Designing a minibinder against CutA

The target is the bacterial divalent-cation tolerance protein CutA.

Target sequence: MAAARDFRMVFVMAANEDEARKIAQALVEERLAACVNIVGPVHSIYRWRGTIESANEFMLVIKTSMRHFSKLEQRVRELHSYEVPEIVAVTLAAGSKPYVAWLAESTRQAAPSTPVRLRRRSGAERVSRSPDEPKP

Starting binder, 92 residues: GVTITIRPGFIRLREEAGDFTIEAFALRDSEGNPVAYFIVRDADGTKTKARVVVDPEGRLSWENKSKAKNPPEILRLVEEIARELAALLAAQ

In silico complex, binder last:
């Protein structure tokens, strides 16, 4: 039986609701998260370079296993519009047994998908770095 | 190659184009407009990101900080993908 401390609640802030939905959907589909709650708008108040600033954001409350955290963090950094997004985690101290069992099962199940192949005319096949651009 | 996954209200695509890899995610914003998010990786592994909104007439609005860093051919492909994914969302 899975134990609650094998799981993490991960908090991520997103700039807007559709970005939050994109991240949430991708993480669940990729089985990096069992569930993501999106809370917002959230008023963020913080000090930045000596000035107190504020913003409206959306908070993702992500439930996942500790085994996925490193890959989840890397994936959130790829998906997020911020260069350095806020990603913090806490360990579940306790949870109801049926819920913890569901968390474990949900990180093992694949979401349904329906692949569709798109056809493109040839232009994309020739795209590369321009021959006349210097390489780093 | 091109791989696409279609779910209600959420479509994702990955396409390799020469030395570039494009990953796209399409969904609707809170006002119902199709939005496509892009991660474009060049041959060096450098990532640029874009958010493209598609209006009902098929016109595109770019909301990103990195548009000018990609070759015109890649930007054209991103626009083609944005329109195609918006059309797929509308067909649902």

All structures and binding outcomes here are computational predictions, and none has been measured.

Problem. The starting binder is the first working design, the best so far against which each variant is compared. Does V40→I, in its fourth strand, help or hurt?

Solution. It is predicted to hurt badly, and the variant has no reliable bound pose. V40 makes no lasting contact with the target, so lost contacts cannot explain this. Isoleucine's extra carbon may crowd the binder's own core and disturb the strand. V40 stays.

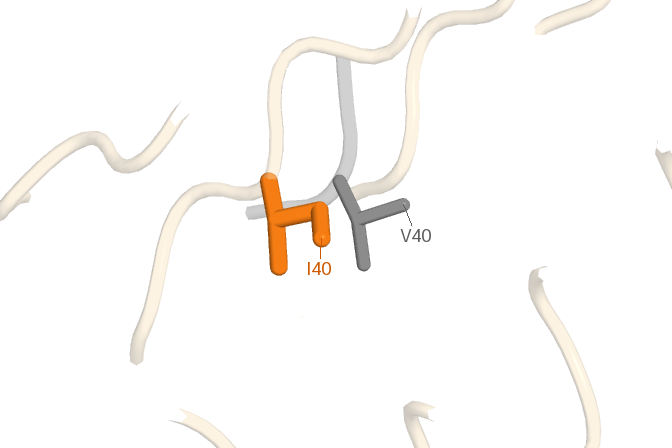
Close-up of V40→I, with the old side chain gray and the new one orange; target residues, blue in these close-ups, are too distant to appear here. Each close-up shows one of several predicted models, with close polar atoms joined by dashes; only those that persist from model to model count as bonds in the text.

Problem. Should L88→V, in the binder's helix, go into the affinity-maturation round?

Solution. It is optional, since predicted binding seems unaffected. Neither leucine nor the shorter valine holds a steady contact with the target, so there is apparently little to lose by trimming this side chain. The working design keeps L88.

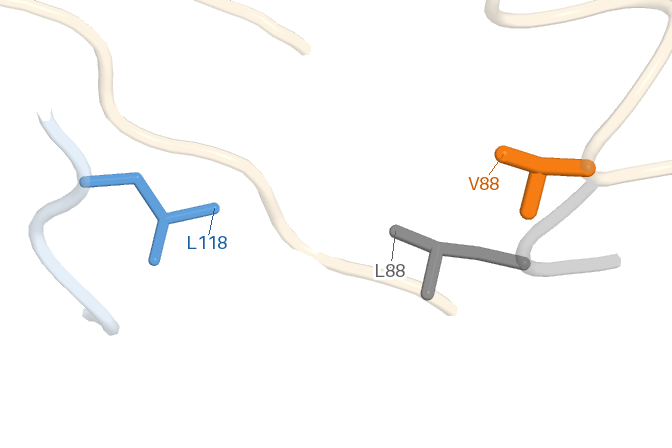
Close-up of L88→V with target L118.

Problem. Is the binder improved by Y37→M, in the fourth strand?

Solution. It appears not; predicted binding worsens. Y37 lies against target D18, E19 and K22, and hydrogen-bonds to N16, D18 and the backbone of E19. Methionine still touches D18 and K22 but gives up the hydrogen bonds and the packing on E19, while binder L27 loses touch with K22. A flexible chain probably covers this patch less well than a broad ring. Y37 stays.

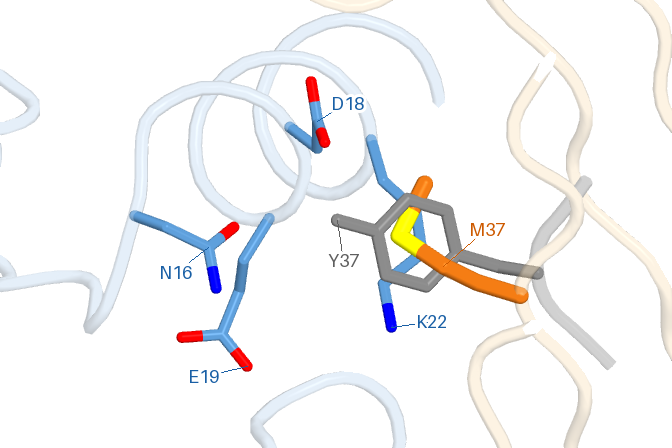
Close-up of Y37→M with target N16, D18, E19 and K22.

Problem. How should the T46→I variant, changed in a binder loop, rank against the working design in binding the target?

Solution. Above it, by the prediction. T46 has no steady target contact, whereas isoleucine rests against target E78, and the binder's pose shifts. Glutamate has a nonpolar stretch behind its charged tip, and covering it with a hydrophobic side chain plausibly accounts for the gain. T46→I joins the working design.

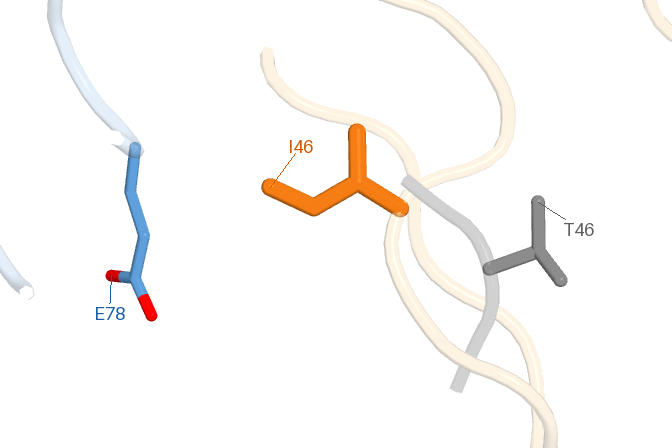
Close-up of T46→I with target E78.

Problem. How would L27→F, in the third strand, change the interaction with the target?

Solution. It is expected to weaken it greatly, leaving no dependable pose. L27 fits against target D18, R21 and K22, charged residues whose stems offer some nonpolar surface. Phenylalanine is also hydrophobic, but its larger, rigid ring may not fit the space that leucine fills. L27 stays.

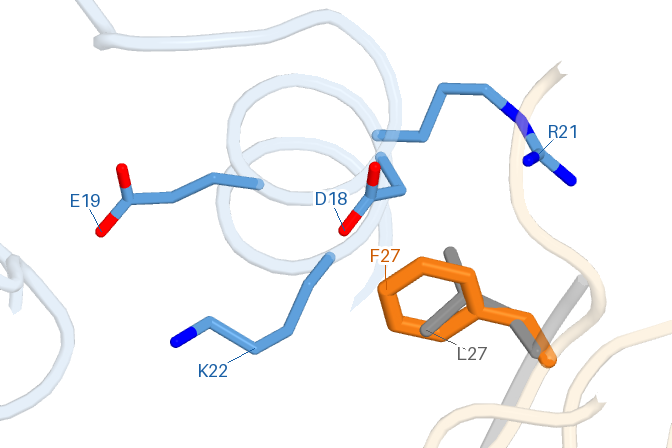
Close-up of L27→F with target D18, E19, R21 and K22.

Problem. True or false: relative to the working design, R41→H in the fourth strand would favor binding.

Solution. False; predicted binding is about the same. R41 forms a salt bridge with target E78 but also sits near the like charge of target R75. Histidine engages neither. The pose shifts, and binder I39 leaves E78, while binder T3 meets target P115 and binder I4 forms a backbone hydrogen bond with target V116. The losses and gains may simply cancel. R41 is kept.

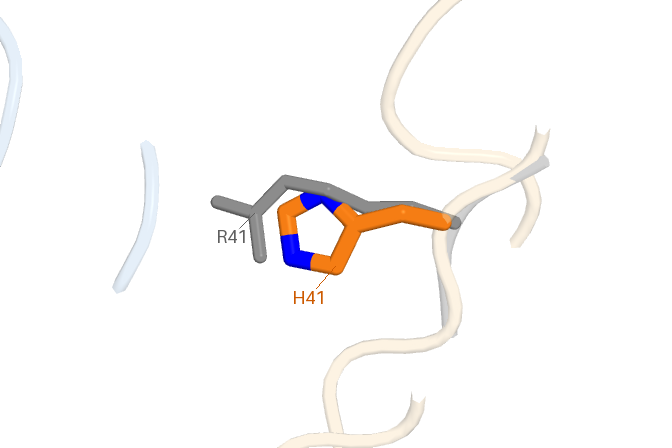
Close-up of R41→H, with no target residue near enough to be drawn.

Problem. Does L88→Y, in the helix, help or hurt?

Solution. Neither, according to the prediction. Tyrosine reaches target L118, which leucine does not steadily touch, yet the added packing brings no clear benefit. With valine also tolerated, position 88 seems to have little say in binding. The mutation is not carried forward.

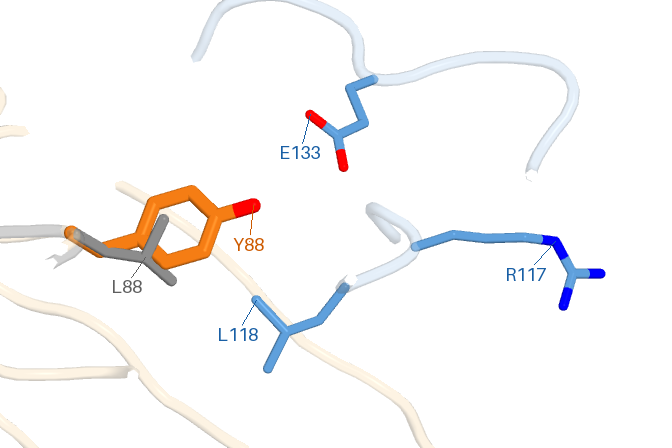
Close-up of L88→Y with target R117, L118 and E133.

Problem. Should Y37→F go into the affinity-maturation round?

Solution. It is optional; computed binding hardly moves. Phenylalanine lacks the hydroxyl, so the hydrogen bonds to target D18 and the E19 backbone disappear, but the ring still covers D18, E19 and K22. Binder T3 also gains contact with target P115, and binder I4 a backbone hydrogen bond with target V116. Set beside methionine, this suggests that the ring matters more than the hydroxyl. The working design retains Y37.

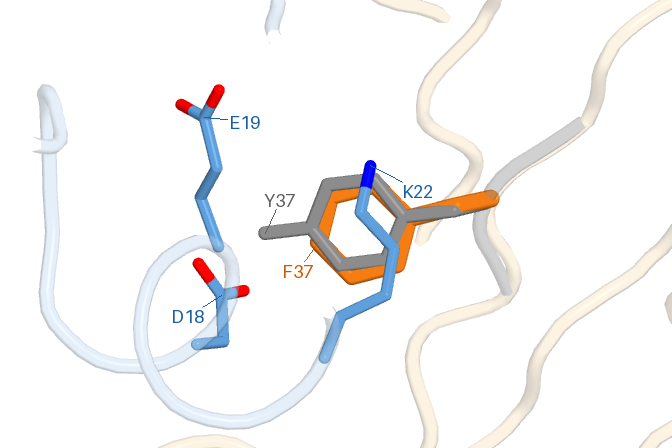
Close-up of Y37→F with target D18, E19 and K22.

Problem. Is the binder improved by L27→E?

Solution. It appears not; predicted binding is far worse, with no trustworthy pose. Glutamate might seem a good partner for target R21 and K22, but it replaces leucine's nonpolar packing and would put a negative charge near target D18. Since phenylalanine also fares badly, the site probably needs both leucine's hydrophobicity and its shape. L27 stays.

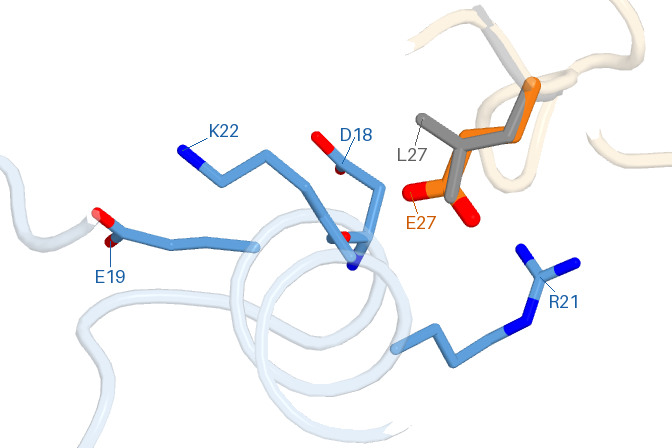
Close-up of L27→E with target D18, E19, R21 and K22.

Problem. How should the F25→M variant, changed in the third strand, rank against the working design?

Solution. Far below it in predicted binding. Methionine touches target K22 and L79 just as phenylalanine does, but the pose shifts. Binder F10 loses K22, binder R12 loses its salt bridge to target E29, and binder L27 slides off target D18 and onto Q25. Binder S30 gains a backbone hydrogen bond to D18, but binder D29 now brings its like charge close to that residue. The rigid ring of F25 likely sets the seating for its neighbors, and it stays.

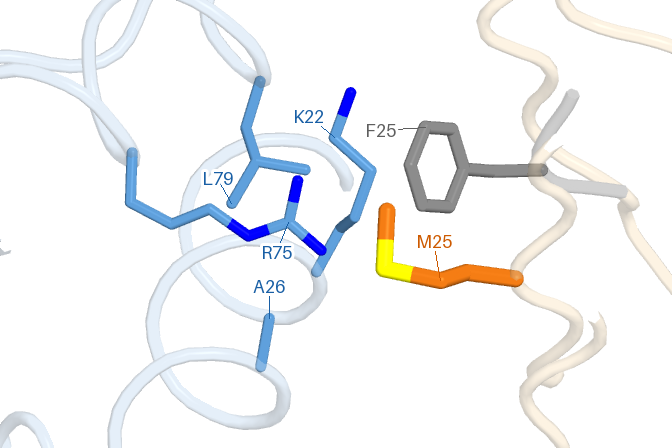
Close-up of F25→M with target K22, A26, R75 and L79.

Problem. How would Y37→E change the interaction with the target?

Solution. It is predicted to weaken it severely, and no convincing pose emerges. The ring packing on target D18, E19 and K22 is replaced by a carboxylate that D18 and E19 would be expected to repel. This fits the other variants here: another ring is tolerated, a flexible nonpolar chain is worse, and an acid is far worse. Y37 stays.

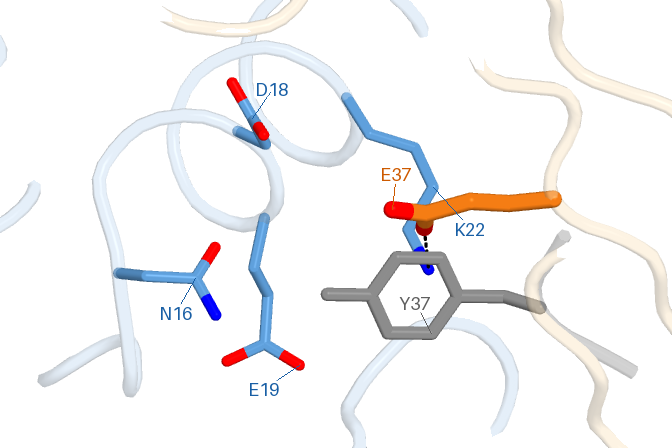
Close-up of Y37→E with target N16, D18, E19 and K22.

Problem. True or false: relative to the working design, A50→E in the fifth strand would favor binding.

Solution. True, in the prediction. Neither alanine nor glutamate makes a steady target contact, so the contacts do not explain the gain. The pose shifts, and the effect may be indirect, since the flanking binder residues K49 and R51 both engage the target. A50→E joins T46→I in the working design.

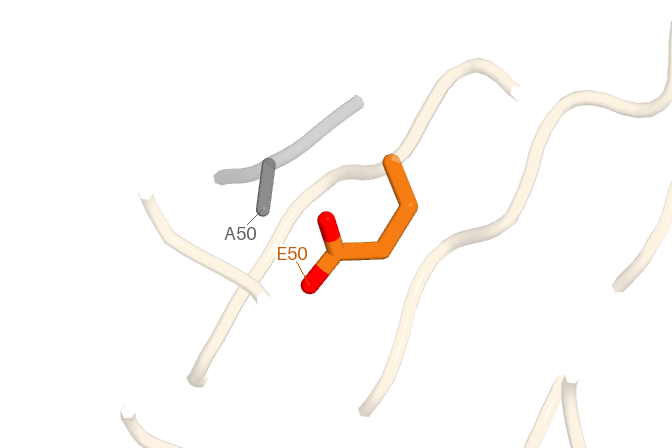
Close-up of A50→E, with no target residue near enough to be drawn.

Problem. Does A17→R, in the second strand, help or hurt?

Solution. Neither; modelled binding is essentially unchanged. Like alanine, arginine finds no lasting partner on the target, and its charge probably just faces solvent. Elsewhere binder R7 comes to rest on target E29, without evident benefit. A17 is kept.

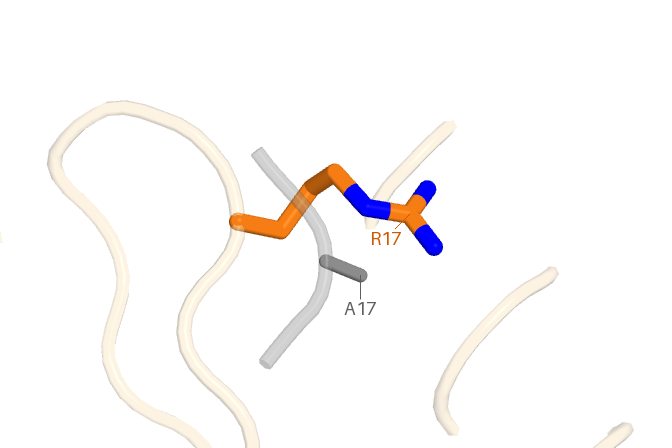
Close-up of A17→R, with no target residue in range.

Problem. Should E23→Q, in the third strand, go into the affinity-maturation round?

Solution. No; it seems to undermine predicted binding severely, and the pose becomes uncertain. E23 forms a salt bridge with target R75 while lying near the like charge of target E30. Glutamine has nearly the same shape but no charge, so the result suggests that attraction to R75 far outweighs any repulsion from E30. E23 stays.

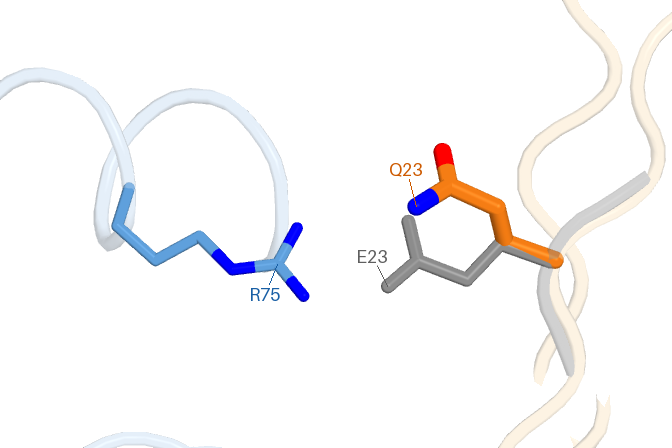
Close-up of E23→Q with target R75.

Problem. Is the binder improved by V2→I, in the first strand?

Solution. It appears not; little changes in predicted binding. V2 touches target L118, and the longer isoleucine reaches target R120 as well. The pose shifts, and binder R7 gains contact with target E29. Extra packing on this loop of the target again seems to count for little, and V2 is kept.

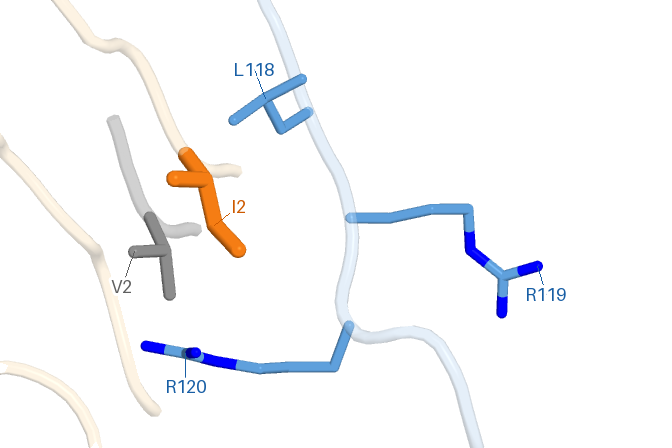
Close-up of V2→I with target L118, R119 and R120.

Problem. How should the E80→F variant, changed in the helix, rank against the working design?

Solution. Level with it, as computed. E80 only grazes target R120, and phenylalanine makes no steady target contact. As the pose shifts, binder E15 and E84 lose their salt bridges to R120, while binder R7 gains packing on target E29. Those bridges therefore look dispensable, perhaps because exposed charges on a loop are well screened by water. E80 is kept.

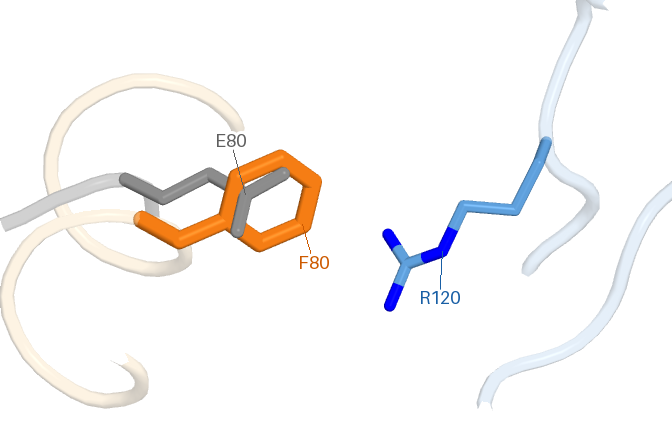
Close-up of E80→F with target R120.

Problem. How would E23→R change the interaction with the target?

Solution. It is expected to weaken it sharply, with no credible pose remaining. Arginine could in principle pair with target E30, but it removes the salt bridge to target R75 and would set a positive charge against it. Together with the glutamine result, this points to a need for negative charge at position 23. E23 stays.

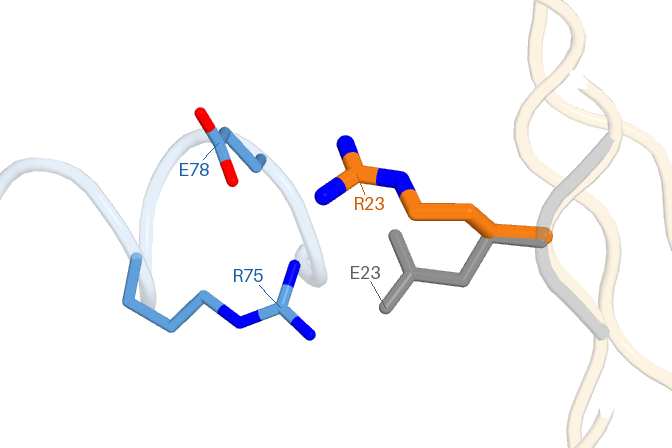
Close-up of E23→R with target R75 and E78.

The best design overall carries T46→I + A50→E. It is predicted to bind far better than the starting binder, and its modelled interface is confident.

Final sequence: GVTITIRPGFIRLREEAGDFTIEAFALRDSEGNPVAYFIVRDADGIKTKERVVVDPEGRLSWENKSKAKNPPEILRLVEEIARELAALLAAQ

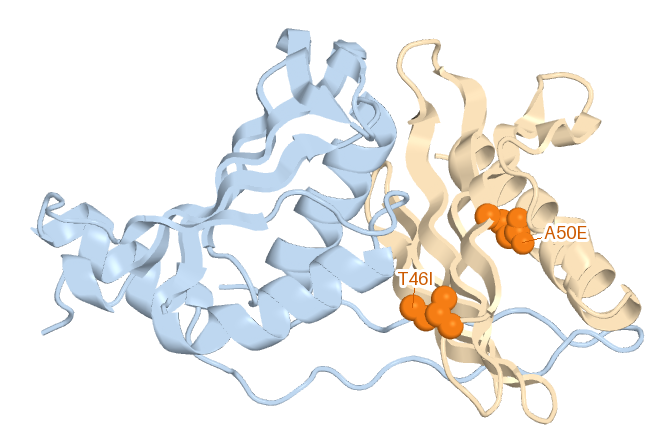
The whole final complex, with the target pale blue, the binder pale orange and the side chains of T46→I + A50→E as orange spheres.

Against CutA, the predictions favor a binder whose sheet lays well-fitted nonpolar side chains across the charged helical surface around target D18, K22 and L79. They favor phenylalanine at binder position 25, against K22 and L79; leucine at 27, against D18, R21 and K22; and an aromatic ring at 37, either tyrosine or phenylalanine, over D18, E19 and K22. Position 23 appears to need a negative charge facing target R75. Isoleucine at 46 adds useful packing on target E78, and glutamate at 50 is favored for reasons the contacts leave open.

Binder F10, R12, I39, K49 and R51 also line the modelled interface, with R12 bridging to target E29 and E30 and R51 to target D18, but their importance is untested. The substitutions tried at binder positions 2, 17, 41, 80 and 88 make little predicted difference, and contacts with the target loop around L118 and R120 seem to offer little.

The predictions disfavor swapping the rings at 25 or 37 for methionine, placing glutamate at 27 or 37, enlarging L27 to phenylalanine, and neutralizing or reversing the charge at 23. They also warn against isoleucine at 40, where a small change with no direct target contact carries a large predicted cost.